Interviewer: A tryptophan stands out at this site, on a target loop flanked by charged residues. The target is a SET domain-containing protein from Ignavibacteriota, possibly just one domain: MFVGKSKIHGLGLFAKKSMKKGHEYHITLNRVSNAEYNKTSYEEAELFLYDKHLWDLRNSDYRYLNHSFYPNLEWYEDGDKIRIEVLKNIEKNKELTIDYRWDEEDFEE

The starting binder is a nanobody: QVQLVESGGGLVQSGDSLRLSCTASGRTSSIQLMGWYRQAPGKRRELVADIFSGGDTNYADSVKGRFTISRDNTKDTVYLQMNSLKPEDTAVYYCNALAGNIVRAYWGKGTQVTVSS

Here is the predicted structure of the unmutated complex.
């Protein structure tokens, strides 16, 4: 995966090679305690929350993942890792997207 | 959009109890974590307690055993029961909600709690 200029917003994350629908892989992110969240200024889109843990995106290229309501990736907690599922065939150099799970109105800004 | 409204703050004496409430309104279905932060004059905002929609809780060490957070998911409301209050607990208490998988945070306007000796 590589970072590049996005047609969606600012920078984006892109496929380095083609990816097949149904392919799964793991990534490692640092977990963030609620005390750590309080101690540091997290900006919008710097944390991932799934189930009951906060995961730090700031030290990862995954902070550049843009939103789509029709994403090509889905993320899950899997123990101490994040499991990623490829939702559709992705050609080389296509932008990777996730559903932020925000209301549509939140993106009007 | 999510709006958070706190209530239950006030002036009390050391050893007293207070119960804070925070109700979320608007598009609340994506809220996964609600909680309470506090800020005393000249200090940084600090976590007091939070609760996940599944019921798991976290507490600051300074309030363990004295404060209890609870949540009523049917009303999108969290409560903070504060027992054995100390002057050190004096602060503005802010409700917080974290929504979405890529996190968006919402904050209430705060409610003053003052504990006199």
């Amino acid at each position: 995966m590589f970072v590049g200029k996005s047609k969606i917003h600012g920078l984006g994350l892109f496929a380095k090679k083609s990816m097949k629908k149904g392919h799964e892989y793991h990534i490692t992110l640092n977990r963030v305690s609620n005390a750590e969240y309080n101690k540091t200024s997290y900006e919008e889109a710097e944390l991932f929350l799934y189930d009951k843990h906060l995961w730090d995106l700031r030290n990862s290229d995954y902070r550049y993942l843009n939103h789509s309501f029709y994403p090509n990736l889905e993320w899950y907690e899997d123990g101490d890792k994040i499991r990623i599922e490829v939702l559709k065939n992705i050609e080389k150099n296509k932008e990777l997207t996730i559903d932020y799970r925000w209301d549509e109105e939140d993106f009007e800004e | 959009q999510v709006q958070l409204v706190e209530s239950g703050g006030g002036l009390v004496q050391s050893g007293d109890s207070l119960r804070l409430s925070c109700t979320a309104s608007g598009r609340t279905s994506s809220i996964q974590l609600m909680g309470w932060y506090r800020q005393a004059p000249g200090k940084r905002r600090e976590l007091v307690a939070d609760i996940f929609s599944g019921g798991d809780t976290n507490y600051a060490d300074s309030v363990k055993g004295r404060f209890t957070i609870s949540r009523d998911n049917t009303k999108d409301t969290v409560y903070l029961q504060m027992n054995s209050l100390k002057p050190e607990d004096t602060a503005v208490y802010y409700c917080n909600a974290l929504a979405g998988n890529i996190v968006r945070a919402y904050w209430g306007k705060g409610t003053q709690v003052t504990v006199s000796s």

Designer: All structures and binding effects here are computed, not measured, and may be mistaken. Numbering is sequential along each chain, with no antibody scheme.

Interviewer: Binder F52, in CDR2, rests against target K52. F52L: good idea or bad idea for binding?

Designer: Bad idea; predicted binding drops, so the starting design remains the running best. No reliable pose emerges, but leucine may lack the ring's broad packing surface.

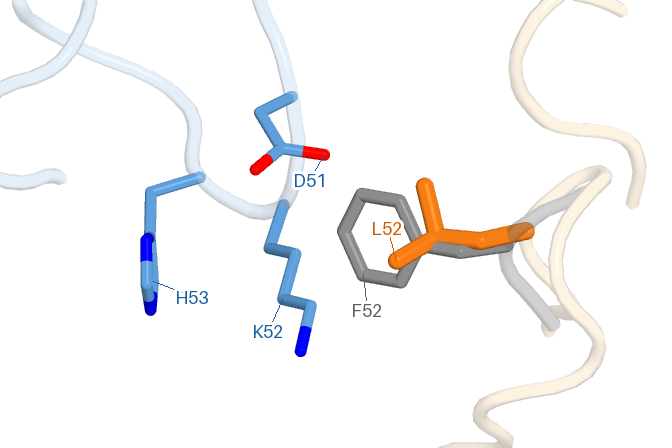
F52L near target D51, K52 and H53, with the old side chain gray, the new one orange and target residues blue. These views use one predicted model apiece and draw its polar contacts as dashes; the text counts only contacts that most of the models share.

Interviewer: Binder D50 hydrogen-bonds to target N34, while V103 in CDR3 pairs backbones with target L47 and touches L49. Better or worse after D50E/V103I?

Designer: Worse, the prediction says, with no dependable pose. Both side chains grow and might crowd their partners, though neither is tested alone.

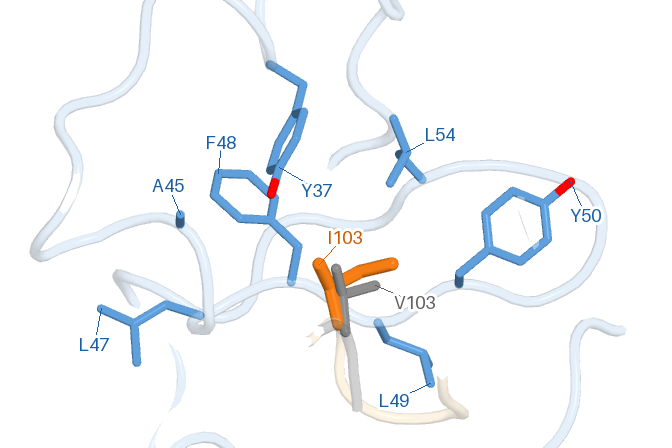
V103I among target L47, F48 and L49.

Interviewer: In CDR3, N101 touches target F48 and R101 and pairs backbones with L49 and Y100. Does N101L weaken or strengthen the association?

Designer: Strengthens it, as modelled, giving a new running best. Leucine keeps the backbone pairing and adds target Y50, while binder I102 gains target F48 and L57. These aromatic surroundings probably suit a hydrophobic side chain better than an amide, which is costly to pull from water.

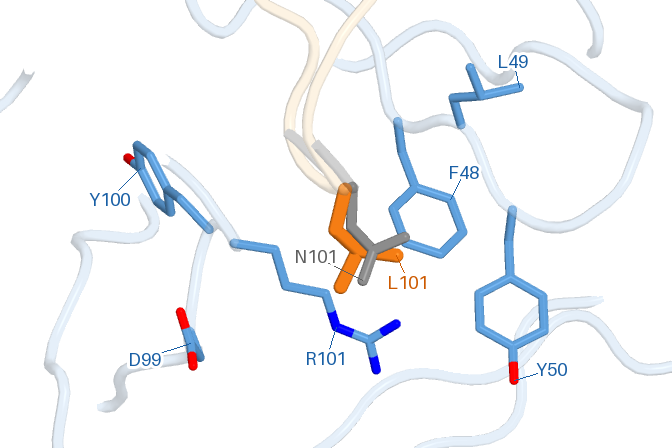
N101L beside target F48, Y50 and R101.

Interviewer: Binder R104 lies against target W102 and forms salt bridges with E44, D106 and E109. Before I order R104K, does it hurt binding?

Designer: No, it's predicted to be essentially neutral, and the running best keeps arginine. Lysine preserves the packing but bridges only to target E44, while binder Q1 gains target E105. A positive charge may be enough for this acidic patch.

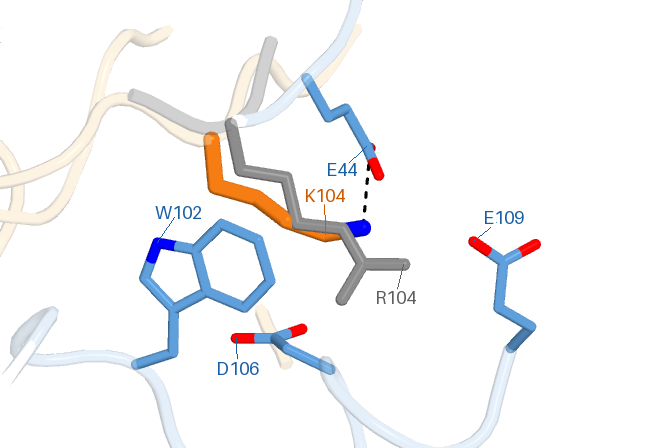
R104K with target E44, W102, D106 and E109.

Interviewer: Next is Q32F/N58S/I102L/R104K. Binder Q32, in CDR1, contacts target L49, and N58 grazes target N34. Binder I102 sits among target A45, F48, L57 and Y100, and R104 faces that acidic patch. Does the combination stick better?

Designer: Yes, predicted binding improves greatly, and all four substitutions carry forward. The pose shifts: F32 meets target Y50 and L54, S58 hydrogen-bonds to target N34, L102 lies against target E46, L49, Y100 and W102, and K104 bridges to target E46. Binder F52 and D56 leave target K52, with F52 moving to target N34. Extra hydrophobic burial may explain the gain, but no single substitution can claim it.

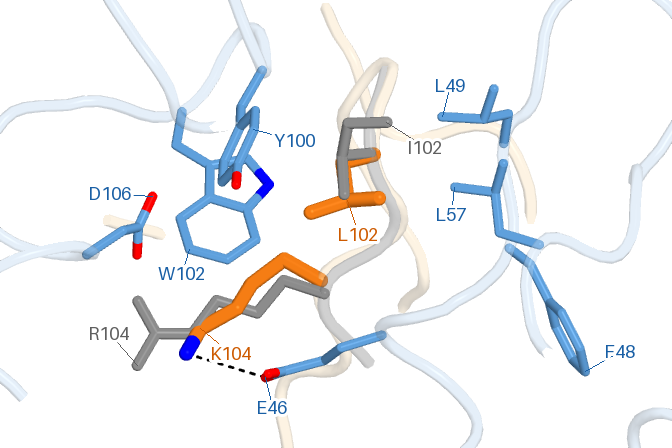
I102L/R104K near target E46, Y100, W102 and D106.

Interviewer: F32N/L101T/L102I/K104R replaces three of those newcomers, plus binder L101, now backbone-paired with target Y50 and Y100. Does that favour binding or disfavour it?

Designer: Disfavours it heavily in the prediction, and the binder's placement becomes uncertain. Smaller polar side chains at 32 and 101 plausibly give up hydrophobic packing.

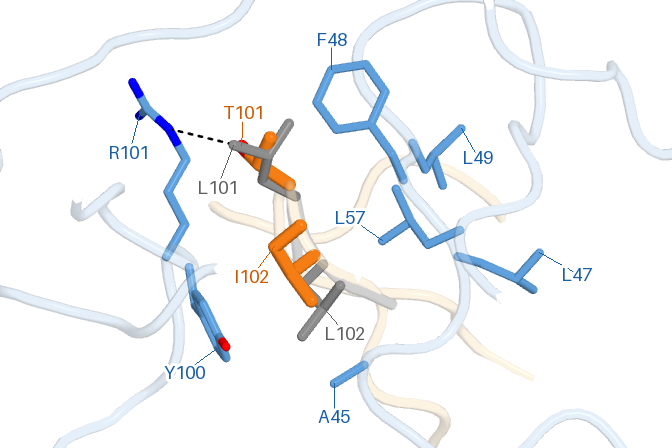
L101T/L102I near target F48, L49, Y100 and R101.

Interviewer: Binder L33 has no steady contact, L98 leans on target Y37, and F32 and L102 cover target Y50 and Y100 respectively. F32L/L33W/L98D/L102K: good idea or bad?

Designer: Bad; computed binding falls sharply, leaving no trustworthy pose. Burying charges where leucines meet aromatic rings could be expensive, although the other substitutions may contribute.

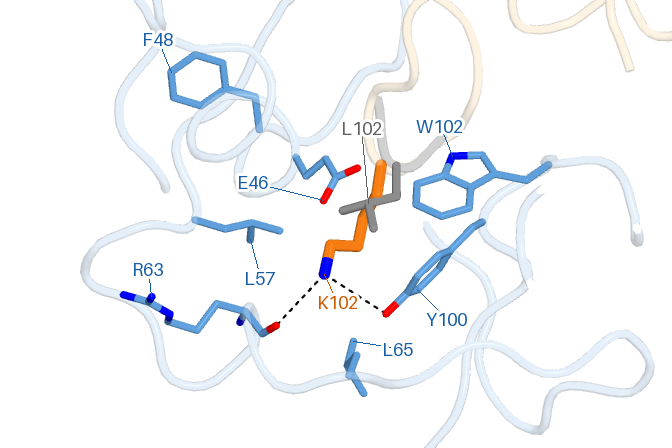
L102K with target E46, F48, Y100 and W102.

Interviewer: A105, in the binder's CDR3, makes no lasting target contact. Would binding be better or worse after A105S?

Designer: Better, by prediction, and serine joins the running best. It only brushes target A45 and E46. A small hydroxyl may suit that acidic edge, but such light contacts don't really explain the gain.

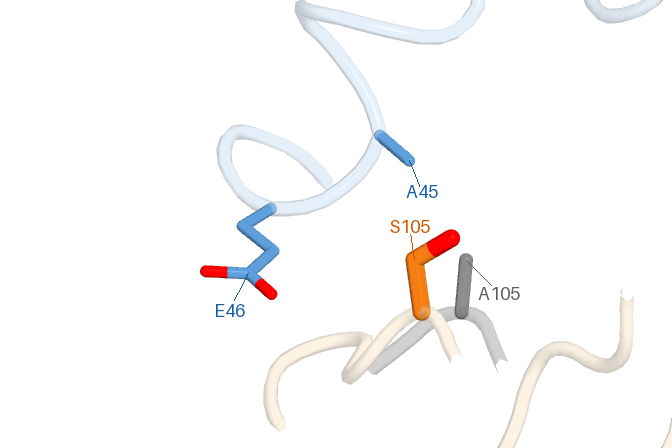
A105S beside target A45 and E46.

Interviewer: Binder F32 rests on target Y50 and L54. Does F32Y weaken or strengthen the association?

Designer: It is expected to weaken it, so phenylalanine stays. Tyrosine keeps target Y50 but loses L54. Elsewhere, binder Y37 leaves target Y42, and binder D50 and D56 lose hydrogen bonds to target N38 and N34. The added hydroxyl may fit this hydrophobic spot poorly and nudge the binder aside.

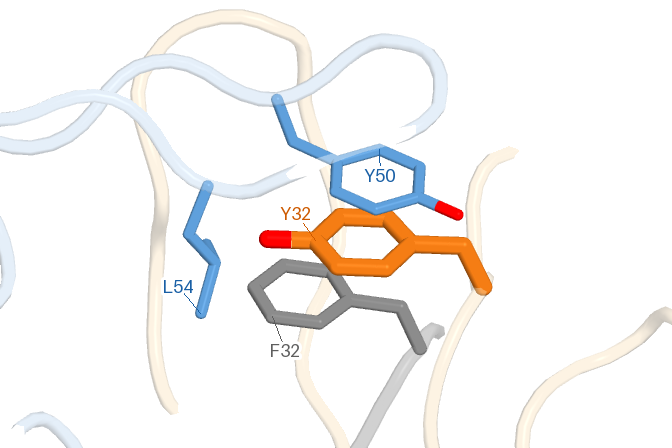
F32Y with target Y50 and L54.

Interviewer: Binder L98 touches target Y37, and L102 nestles against target L49, Y100 and W102. Before L98R/L102F goes on the order sheet, does it hurt?

Designer: Yes, predicted binding suffers badly. Without a credible pose, I can only suspect the charge at 98, crowding at 102, or both.

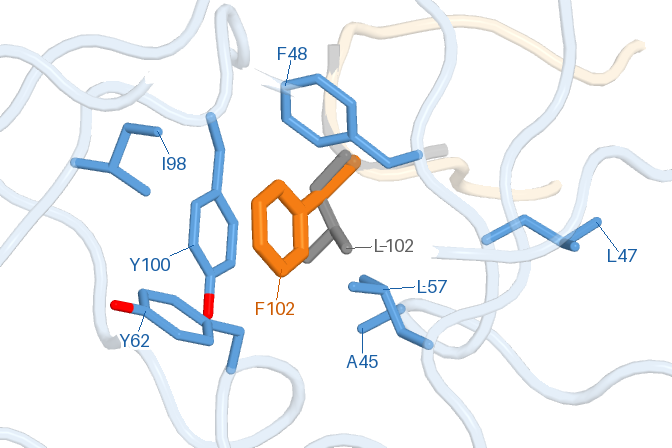
L102F among target F48, L57, Y62 and Y100.

Interviewer: F32W/D56M/G100A/L102P again alters the binder's packing residues 32 and 102. Binder D56 hydrogen-bonds to target N34, and G100 skims target Y50, Y100 and R101. Does this variant stick better?

Designer: No, modelled binding is far worse, and the pose is unresolved. Proline lacks the amide hydrogen that backbone pairing uses, so it might break the link to target Y100. That is one suspect among several.

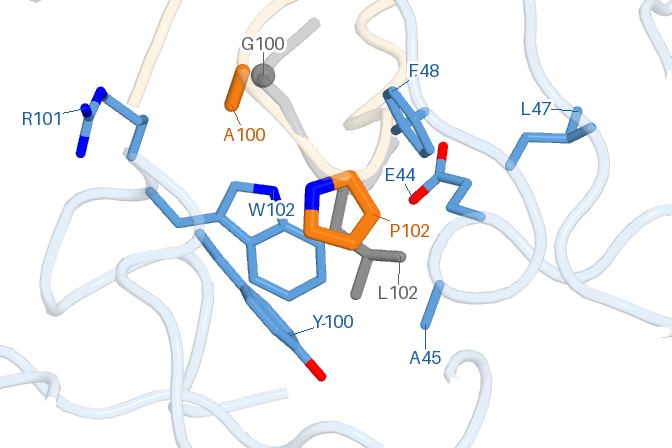
L102P/G100A near target Y100, R101 and W102.

Interviewer: Binder F32 contacts target Y50 and L54, while L101 lies against target L49 and R101. Does F32N/L101N favour or disfavour binding?

Designer: Strongly disfavours it, as computed, with no settled pose. Both positions trade hydrophobic surface for an amide. The loss fits leucine's earlier advantage at 101, though each substitution's share is unknown.

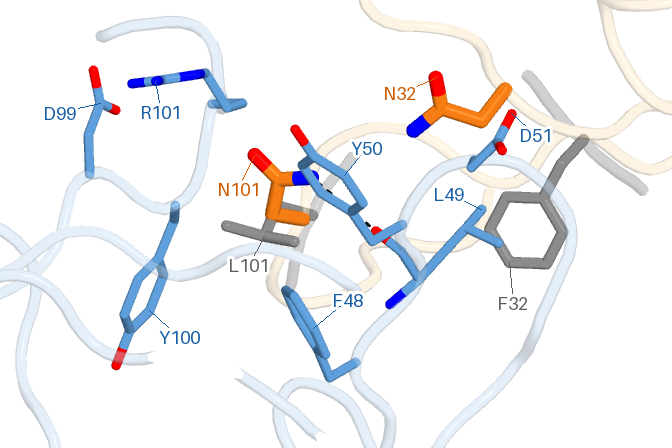
L101N/F32N near target L49, Y50 and R101.

Interviewer: Now S30G/F32Q/L101R/K104R. Besides those same two positions, it changes binder S30, which has no stable partner, and K104, which bridges to target E46. Good idea or bad?

Designer: Bad; predicted affinity drops steeply, and the contacts cannot be placed. Hydrophobic packing is probably lost again, and the new arginine at 101 might repel the target's own R101.

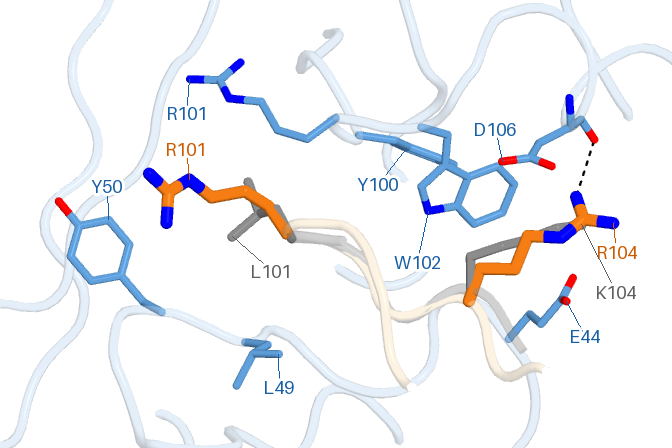
L101R/K104R with target Y50, R101, W102 and D106.

Interviewer: Binder F52 now sits against target N34 and L54. Better or worse after F52K?

Designer: Much worse, in the prediction. Lysine only grazes target N34 and K52. Binder Y37 trades target Y42 for N38 and binder V103 gains target Y37, but binder L47 and D56 lose target N38 and N34. A flexible, charged chain seems a poor replacement for a ring that may steady this flank.

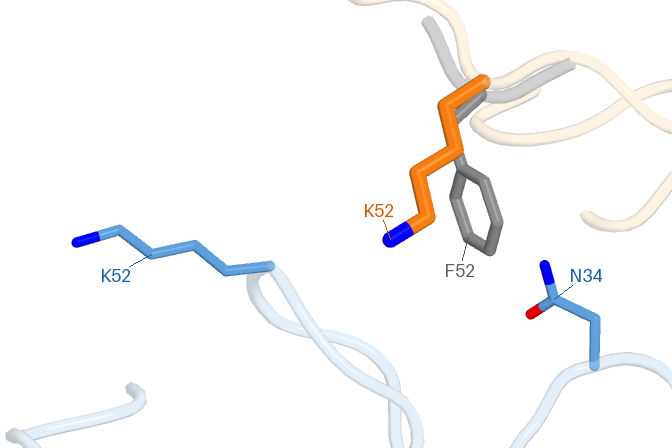
F52K near target N34 and K52, with the old binder laid onto the new pose.

Interviewer: F52L/S105K changes that ring along with the binder serine brushing target A45 and E46. Does it weaken or strengthen the association?

Designer: Weakens it greatly, as modelled. L52 hardly reaches target N34, and K105 hydrogen-bonds to the backbone of target Y42. Despite some gains elsewhere, binder Y37 and R45 lose that tyrosine, and binder F32 swaps target Y50 for L49. Earlier rounds make the missing ring a likely contributor.

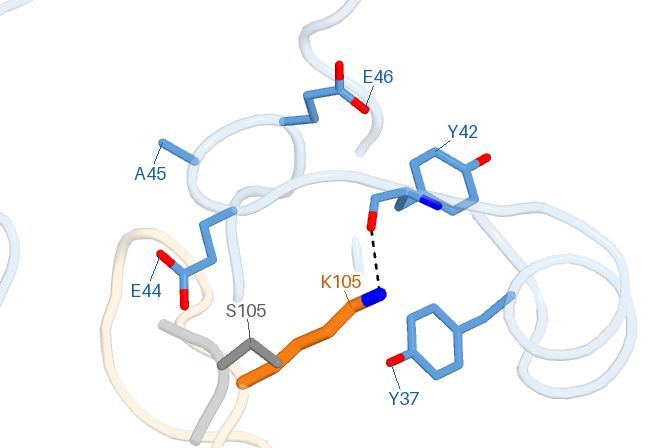
S105K beside target Y42, A45 and E46.

Interviewer: Binder D56 hydrogen-bonds to target N34, and V103 touches target A45, F48 and L49, pairing backbones with F48. Before I order D56E/V103F, does it hurt?

Designer: Yes, binding is expected to suffer. E56 keeps its hydrogen bond, and F103 keeps the pairing while reaching target Y37, Y50 and L54. Binder F52 trades target L54 for N38, so the larger residue may displace it. Neither substitution is isolated, though.

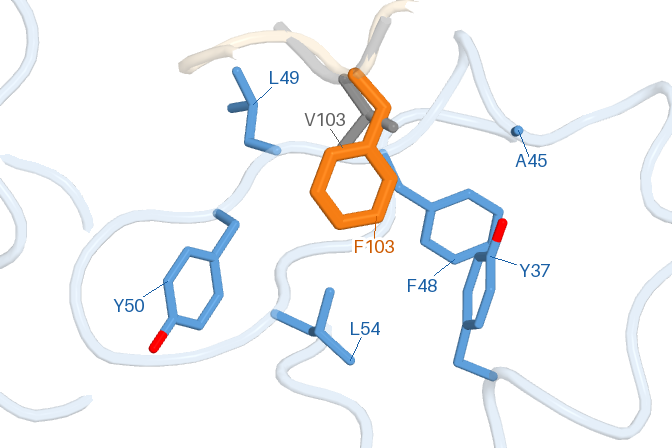
V103F among target Y37, F48, Y50 and L54.

Interviewer: Binder D50 hydrogen-bonds to target N38, and L101 pairs backbones with target Y50 and Y100. In your view, does D50Q/L101F make the binder stick better?

Designer: No, predicted binding is far worse, and the running best stands. Q50 retains target N38. F101 touches target F48, Y50, W75, Y100 and R101, but its backbone pairing moves to L49. Binder F32 loses target Y50, and binder Y37 and R45 lose target Y42. The shifted pairing or the lost charge at 50 could outweigh the added packing.

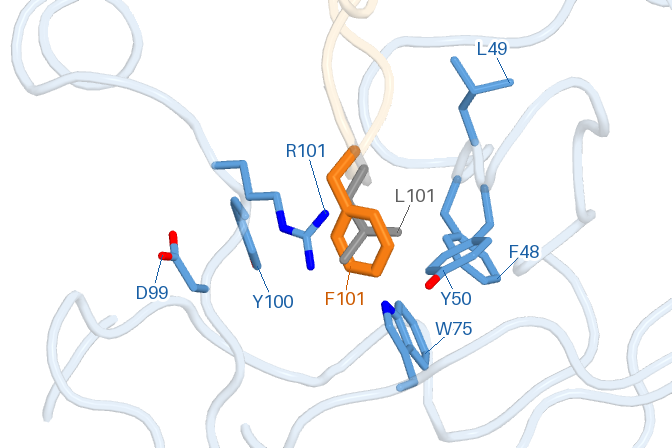
L101F with target F48, L49, Y50 and W75.

Interviewer: Binder S53 lightly contacts target Y50, and L101 rests on target L49 and R101. Does S53I/L101W favour binding or disfavour it?

Designer: Favours it, by prediction, and both substitutions are kept. I53 still only skims target Y50. W101 retains backbone pairing with target Y50, though not Y100, and lies against D51, W75 and R101. Its broad indole plausibly suits the tryptophan and arginine there, but I53 may contribute too.

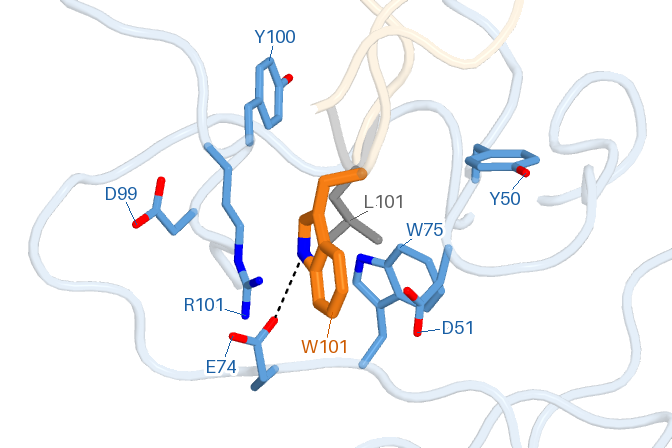
L101W beside target Y50, D51, W75 and R101.

Interviewer: Which design comes out best overall?

Designer: That one, carrying Q32F/S53I/N58S/N101W/I102L/R104K/A105S. It has a confidently modelled interface and is predicted to bind far better than the start: QVQLVESGGGLVQSGDSLRLSCTASGRTSSIFLMGWYRQAPGKRRELVADIFIGGDTSYADSVKGRFTISRDNTKDTVYLQMNSLKPEDTAVYYCNALAGWLVKSYWGKGTQVTVSS

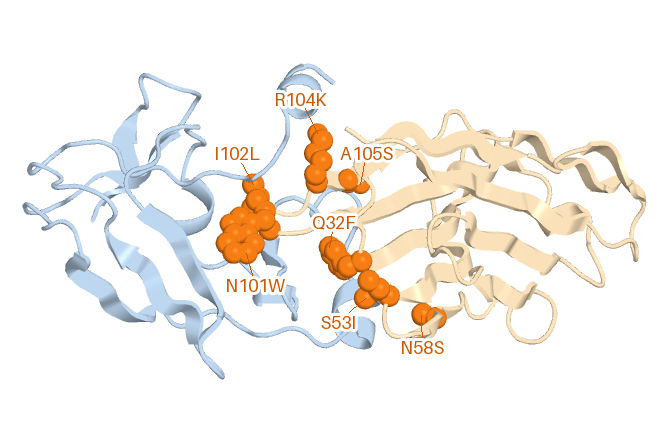
The whole final complex, with the target pale blue, the binder pale orange and side chains that differ from the start as orange spheres.

Interviewer: So what does this target want from a binder?

Designer: The predictions favour a CDR3 that pairs backbones with target F48 and Y50 and supplies fitted hydrophobic side chains. That means leucine at 101, or tryptophan alongside I53; leucine at 102 against target Y100 and W102; and compact valine at 103. Beside them, they favour a positive residue at 104 facing the target's acids, and serine at 105.

Outside CDR3, they favour phenylalanines at binder 32 and 52, both touching target L54. The best design also keeps binder D50 and D56 hydrogen-bonded to target N38 and N34, and its framework against target Y42.

The clearest things to avoid are tyrosine at binder 32 and losing the ring at 52, which lower predicted binding on their own. Polar residues at 32 or 101, charges at 98 or 102, proline or phenylalanine at 102, and extra bulk at 103 also look unfavourable, though that evidence comes mostly from combined substitutions.